Engineer: The target is a bacterial DUF4440 domain-containing protein: MTFADALAEMTEAVAADFAETSAYDHPDLASAPVRVRAVWGAVEVAELGSGFVADTCEVLVPEADLADLAGTLSPRRRATLTRYPDDLDGGSETWEVESFRREAGMWRLRVERNVRPLARR

The starting design is a 92-residue minibinder: STYDFTEYTYPINDPDALPALRNMKNNPDQKSFAIVRDKDGNIVANFMPLGPDKTPKKALLKDGDDVIKYDLKDLSKLPDLELQIITITKVN

Co-folded model of the target and the binder:
């Protein structure tokens, strides 16, 4: 067993228990969005500065699911990640990747949605 | 479902590191995994509680492209290593 295999076995076990199918897209992809396995963190509201807030969460995606696509992770032209909550009427939620880092054989993505002005008071 | 991610980082010789490794979780609502990094940031070992043995006694330490099993009690003797433990918990 190689060390790469050991690390992959760990990340596959995490994905098997907690991930849901999500769609990864980027303006530079000529193809349809790519299916990835994503473990979605809890949603929080974050202040962005300049009087704006967004919904944010952390998402874990196995490195293998973004093989050859990691170069599309970029602060300038943000990728999107779409989830399909089964408790909604077939709807979807599309999030923008705000930042990213490698973590333990996974990509850890911070994603944002619903940028809006901070309510006065 | 939605999850909380908790992360703890220890120098490998921290007296809390080995107890934290022994407290890793593996159940339907909560799973832990861990890595060890060297001073250059390279991943040099990993852990996960697997199967009926829920208390890992050995790390899978990188040896070139291969692995060797390394006793947990001996990890604290290695200098300049950092342990990172991530626990994923289902939110209710």
């Amino acid at each position: 067993m190689t060390f790469a295999d050991a690390l992959a076995e760990m990340t596959e076990a995490v994905a098997a228990d907690f991930a849901e199918t999500s769609a990864y897209d980027h303006p530079d992809l000529a193809s349809a969005p790519v299916r990835v396995r994503a473990v979605w963190g809890a949603v929080e509201v974050a202040e962005l500065g300049s009087g704006f807030v967004a919904d944010t969460c952390e998402v874990l995606v196995p490195e293998a699911d973004l093989a050859d696509l990691a170069g599309t992770l970029s602060p300038r032209r943000r990728a999107t990640l779409t989830r399909y909550p089964d408790d909604l009427d077939g709807g979807s939620e599309t999030w923008e990747v705000e930042s990213f880092r490698r973590e333990a054989g996974m990509w850890r993505l911070r994603v944002e949605r619903n940028v809006r002005p901070l309510a006065r008071r | 479902s939605t999850y909380d991610f908790t992360e703890y980082t220890y120098p490998i010789n921290d007296p809390d590191a080995l107890p934290a490794l022994r407290n890793m979780k593996n159940n339907p609502d909560q799973k832990s995994f861990a890595i060890v990094r060297d001073k250059d940031g390279n991943i040099v070992a990993n852990f996960m509680p697997l199967g009926p043995d829920k208390t890992p006694k050995k790390a899978l330490l990188k040896d070139g492209d291969d692995v060797i099993k390394y006793d947990l009690k001996d990890l604290s003797k290695l200098p300049d290593l950092e342990l990172q433990i991530i626990t994923i918990t289902k939110v209710n």

How does it sit?

Analyst: Its first strand lies along the target's Val39 to Ala42, where binder Tyr3 pairs backbones, Phe5 packs and Glu7 reaches two target arginines. Binder Lys31, Phe33 and Met48 meet the target helix around Met10 to Phe18, while Ile43, Lys62 and Val67 surround target Phe3. All structures here, and all gains, losses and ties, are computed estimates rather than measurements.

Engineer: Would F5I, E7T, V67P and Q84S together change binding?

Analyst: Yes, predicted binding is far weaker. Binder Ile5 keeps target Gly41 and Leu60 but misses Val39 and Glu58, and Pro67 lets go of target Phe3. Thr7 trades salt bridges for hydrogen bonds. Lost packing may be the cost, but no replacement is isolated.

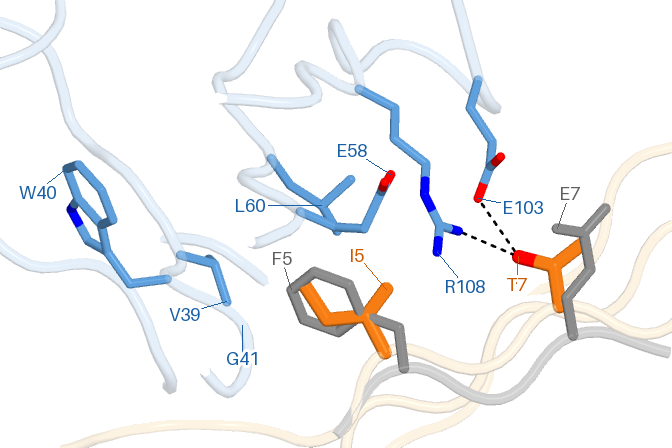
F5I and E7T near target Val39, Leu60 and Arg108, with old side chains gray, new ones orange and target residues blue. Only one of the repeated predictions is pictured each time, with dashes for its possible hydrogen bonds; the text counts only contacts that most of the models share.

Engineer: Rate Q30L, K31R, A45S and I86F as a modification.

Analyst: Harmful, by prediction. Binder Arg31 keeps the salt bridge to target Asp17 but loses Val14, while Phe86 touches target Glu103 as isoleucine does. Hydrogen bonds to the backbone of target Ala6 and Phe3 also disappear, so the cause may be spread out.

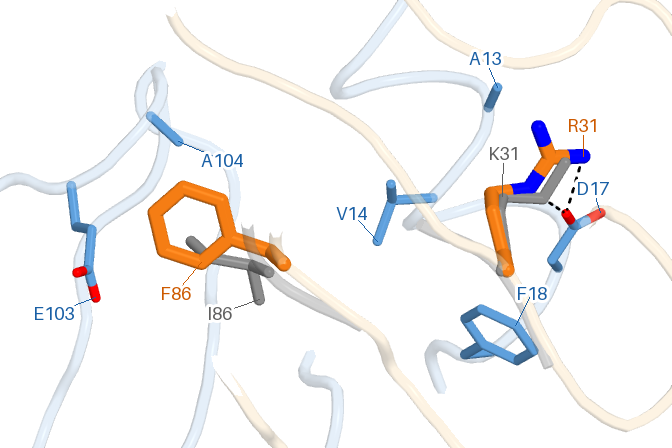
K31R and I86F near target Asp17, Phe18 and Glu103.

Engineer: Describe the change in affinity from Y3F, F5L, E7Q and D66G.

Analyst: Predicted affinity falls sharply, and no reliable binding arrangement emerges. Three replacements alter the binder's first strand, removing a hydroxyl, an aromatic ring and a charge, but there are no dependable contacts to show which matters.

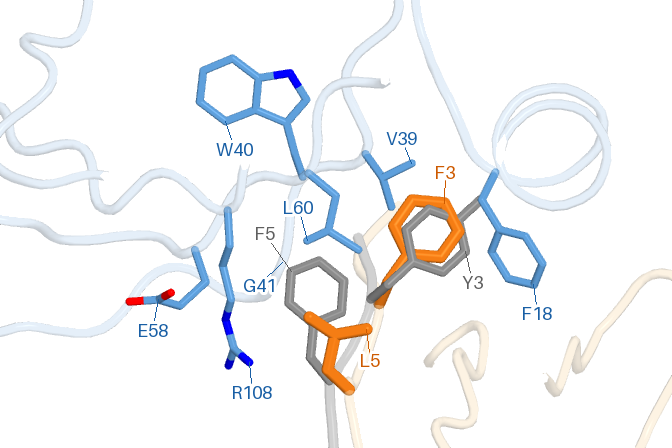
Y3F and F5L near target Phe18, Val39 and Leu60.

Engineer: Compared with the best design so far, do E7Q, K31G, F47I and D66Y improve binding?

Analyst: No, modelled binding declines steeply, again with the binder's placement uncertain. It gives up the charges that pair with target Asp17, Arg101 and Arg108, and glycine cannot supply Lys31's packing. Those are only possible causes.

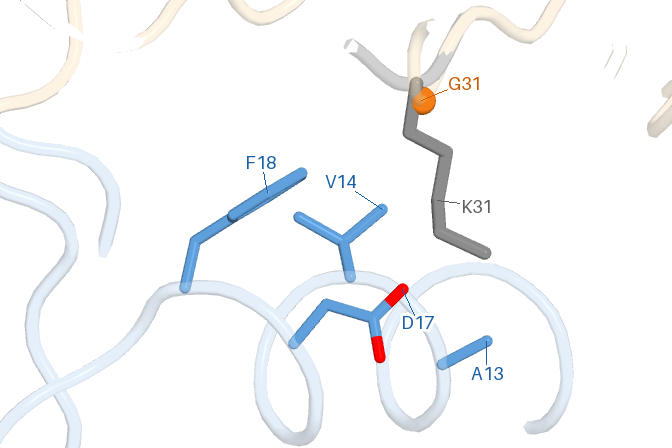
K31G near target Val14, Asp17 and Phe18, with the variant laid onto the earlier design's pose.

Engineer: I'm worried F5Y might wreck binding. Should I be?

Analyst: Yes, binding is predicted to worsen greatly. Binder Tyr5 retains most of phenylalanine's packing, loses target Arg108, and hydrogen-bonds to the backbone of target Val39, Gly41 and Glu58. Those bonds may not repay the cost of fitting a hydroxyl into a snug site and stripping away its water.

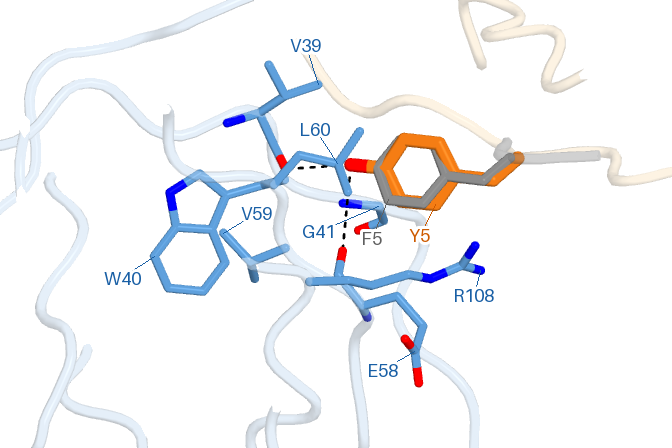
F5Y among target Val39, Gly41, Glu58 and Leu60.

Engineer: Should N27T be avoided?

Analyst: Not necessarily; it's about neutral in the prediction. Neither asparagine nor threonine in this binder loop makes lasting contact with the target. The starting design stays the best so far.

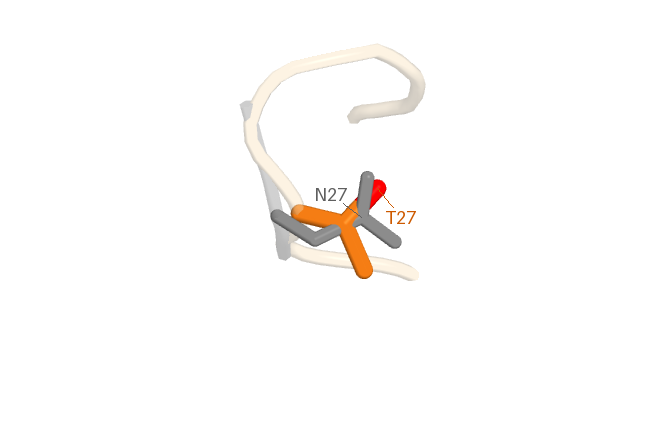
N27T, with no target residue close enough to be drawn.

Engineer: Would P28I, K31N and L50Y make any difference?

Analyst: Yes, the binder is expected to hold far more weakly. Its shorter, uncharged Asn31 still touches target Phe18 but loses Val14 and the Asp17 salt bridge. Ile28 and Tyr50 add no steady contact. Losing the lysine is a plausible cause, though removing a proline could also loosen the loop.

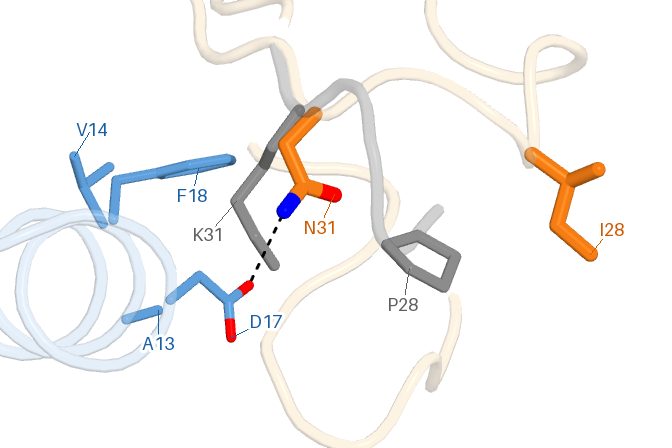
K31N and P28I near target Val14, Asp17 and Phe18.

Engineer: How does E7T rate alone?

Analyst: Beneficial, the prediction says, so it carries forward. Binder Glu7 forms salt bridges with target Arg101 and Arg108 but sits near the like charge of Glu103. Neutral threonine hydrogen-bonds to both Glu103 and Arg108, and it suits a strand. Relief from repulsion may outweigh the lost bridges. This also suggests the first step's loss comes from its other replacements.

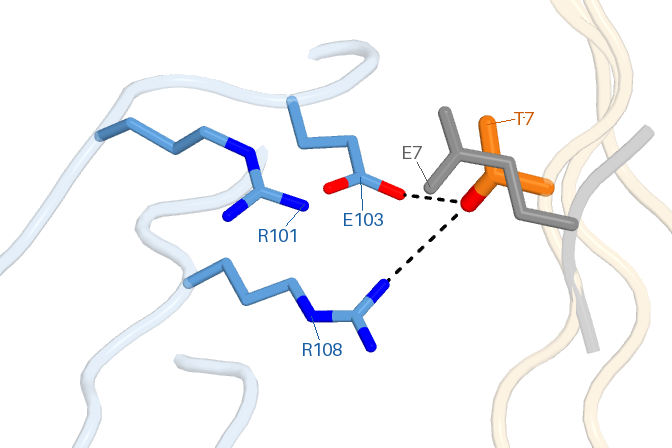
E7T beside target Arg101, Glu103 and Arg108.

Engineer: What happens to affinity with F5I, T7E, L61I and V67G?

Analyst: Predicted affinity drops far below the best design so far. Binder Glu7 restores the salt bridges and the repulsion, undoing the last step. Ile5 reaches only target Gly41 and Leu60, and Gly67 has no side chain to offer target Phe3. Each could contribute.

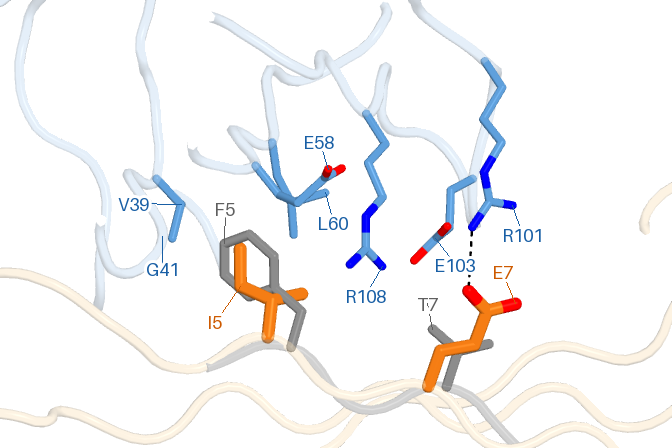
F5I and T7E near target Leu60, Glu103 and Arg108.

Engineer: Does the version with R37K, N46D, K62L and D65N bind better?

Analyst: No, predicted binding is much poorer, with no trustworthy placement. Binder Asn46 lies against target Leu7 and Met10, where aspartate's charge might be unwelcome, and Lys62 and Asp65 both engage target Phe3. The cause remains unresolved.

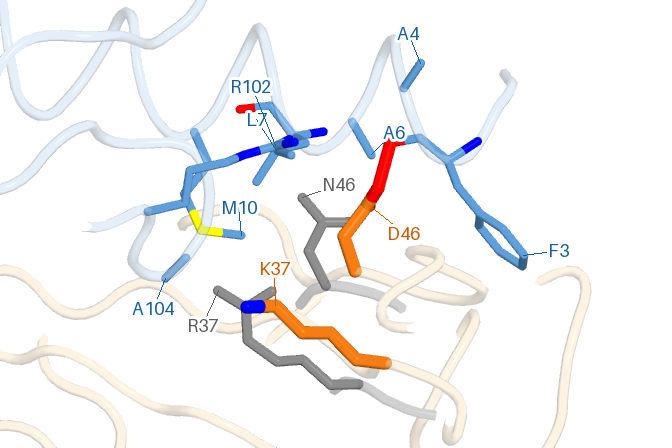
N46D and R37K near target Leu7, Met10 and Arg102.

Engineer: Should I worry about F47V, M48Y, V67A and K73E?

Analyst: No, they should enhance binding, by prediction, and all four carry forward. In the best design so far, binder Met48 has no steady contact; Tyr48 covers target Met10, Ala13 and Val14 and hydrogen-bonds to Asp17. Ala67 keeps target Phe3 and adds a backbone bond with Met1. Val47 only grazes the target, and Glu73 has no lasting contact. Positions 48 and 67 are the likelier contributors.

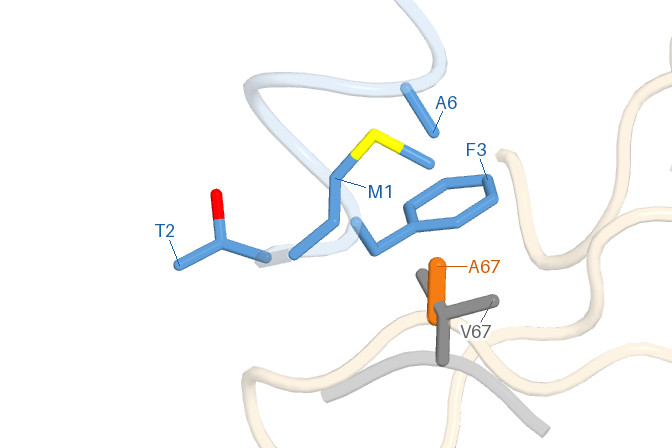
V67A beside target Met1, Thr2, Phe3 and Ala6.

Engineer: Should Y3W, F5S and I88T be avoided?

Analyst: Yes, computed binding drops steeply. Bulky binder Trp3 loses tyrosine's packing and its backbone pairing with target Trp40 and Ala42. Little Ser5 loses all of phenylalanine's contacts, and Thr88 keeps target Phe18 but not Leu60. The first strand's grip largely disappears, which probably explains the loss.

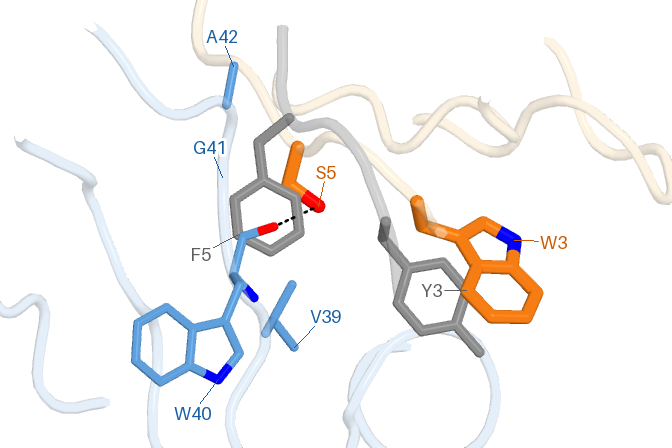
F5S and Y3W near target Val39 to Ala42, with the old binder laid onto the new pose.

Engineer: Would F33Y, I43E and Y48F alter binding?

Analyst: Yes, predicted binding is stronger, and this becomes the best design so far. Binder Glu43 trades packing on target Phe3 and Leu7 for a hydrogen bond to Ala104's backbone. Tyr33 keeps target Met10, Val14 and Ala104 but loses Met106. Phe48 retains target Met10 and Ala13 without the Asp17 bond, and binder Thr7 loses its hydrogen bonds. Those polar contacts appear dispensable, but the contacts don't clearly explain the gain.

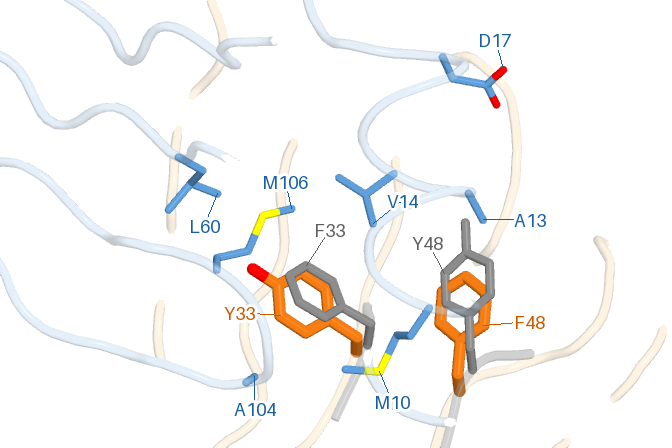
F33Y and Y48F near target Met10, Val14, Asp17 and Ala104.

Engineer: Rate D66L.

Analyst: Most likely harmful, on the prediction. Both side chains only brush target Met1 to Phe3, and binder Tyr3 even gains a hydrogen bond, so contacts don't explain it. Perhaps aspartate better suits a largely exposed position.

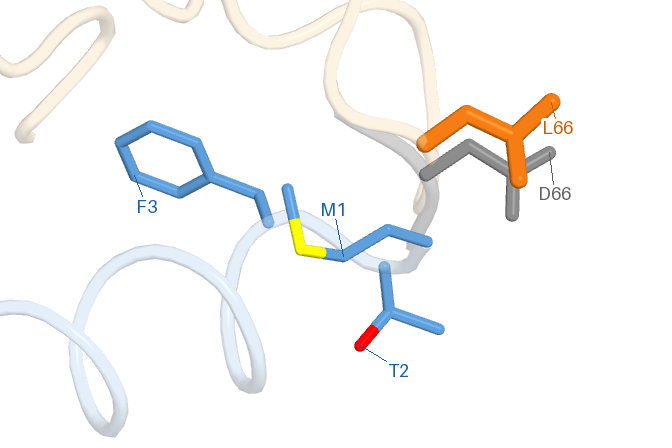
D66L near target Met1, Thr2 and Phe3.

Engineer: Describe the effect of Y33F, F48V, K62L and Q84E on affinity.

Analyst: Predicted affinity falls a long way. Binder Val48 loses the ring's packing on target Met10 and Ala13, and Phe33 swaps target Val14 for Leu60. Leu62 keeps target Phe3. Glu84 gains a salt bridge with target Arg101 but turns a hydrogen bond with Glu103 into a like-charge encounter, much as glutamate does at binder position 7. Lost packing and repulsion may both count.

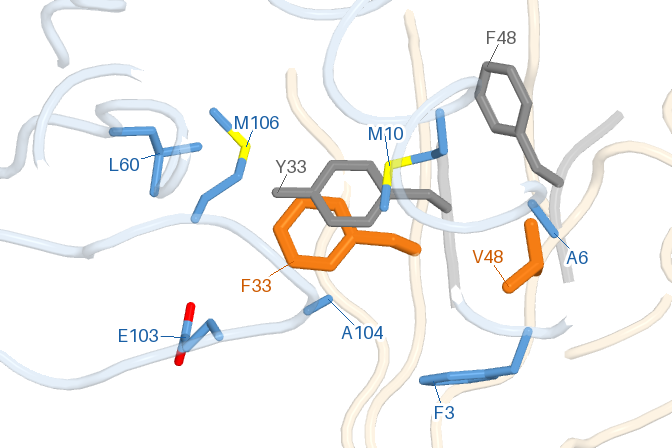
Y33F and F48V near target Ala6, Met10 and Leu60.

Engineer: Is binding improved by E43R, F48H and D65E?

Analyst: No, it is predicted to decline greatly. Binder Arg43 gains target Leu7 and a salt bridge with Glu63, but loses the Ala104 bond and approaches positive Arg102. The more polar His48 shifts from target Ala13 toward Glu9, while Glu65 preserves the backbone bond with target Phe3. Positions 43 and 48 look the likelier causes.

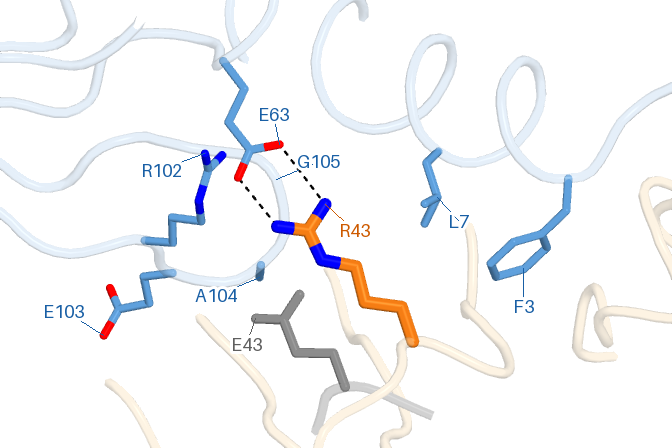
E43R near target Leu7, Glu63, Arg102 and Ala104.

Engineer: Could F5I, R37K, E43P and N46P wreck binding?

Analyst: Yes, a large loss is predicted. Binder Ile5 again misses target Val39 and Glu58, Pro43 loses the Ala104 bond, and Lys37 has no steady contact. Pro46 touches more of the target helix, but proline lacks a backbone NH and may disrupt the binder's strand.

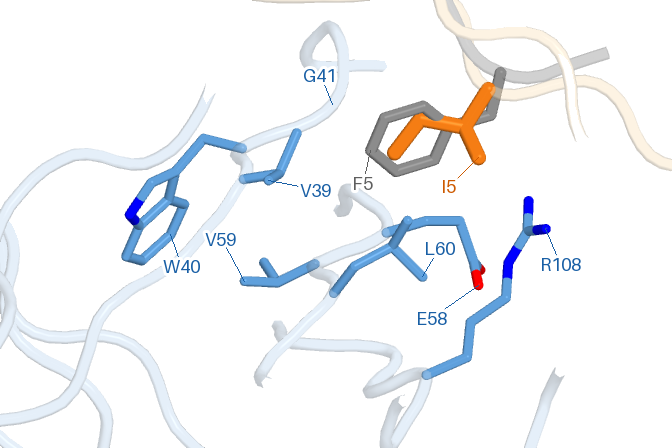
F5I near target Val39, Glu58, Leu60 and Arg108.

Engineer: Which design comes out best?

Analyst: The one carrying E7T, F33Y, I43E, F47V, M48F, V67A and K73E. Its modelled interface is confident, and it is predicted to bind far better than the start: STYDFTTYTYPINDPDALPALRNMKNNPDQKSYAIVRDKDGNEVANVFPLGPDKTPKKALLKDGDDAIKYDLEDLSKLPDLELQIITITKVN

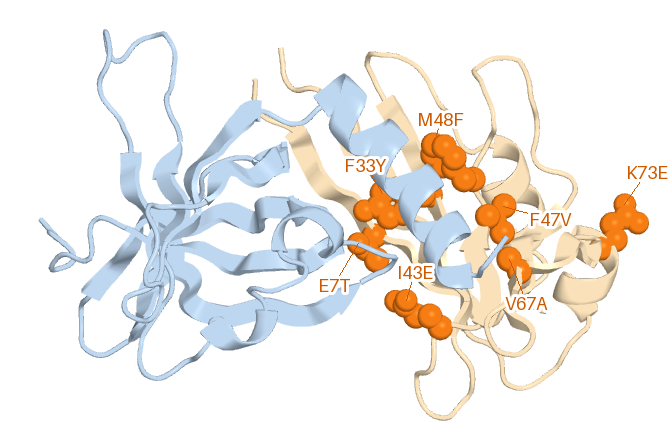
The final complex, with the target pale blue, the binder pale orange and side chains that differ from the start as orange spheres.

Engineer: What does this target want from a binder?

Analyst: The predictions favor a first strand with Tyr3 paired to target Trp40 and Ala42, and Phe5 packed among target Val39, Gly41 and Leu60. Every variant replacing Phe5 fares far worse, though only tyrosine appears alone. Beside the target's mixed charges around Glu103, threonine beats glutamate at binder position 7, and neutral Gln84 stays.

Along the target helix, they favor binder Lys31 for its reach and its pairing with Asp17, plus aromatic rings at 33 and 48 over Met10. Around target Phe3, they favor Lys62, backbone bonds from Asp65 and Ala67, and aspartate over leucine at 66. Binder Glu43 bonds to target Ala104. Most of these preferences rest on grouped replacements.

The predictions argue against shrinking the packing rings, adding a hydroxyl at binder position 5, or accepting a salt bridge that brings a like charge close.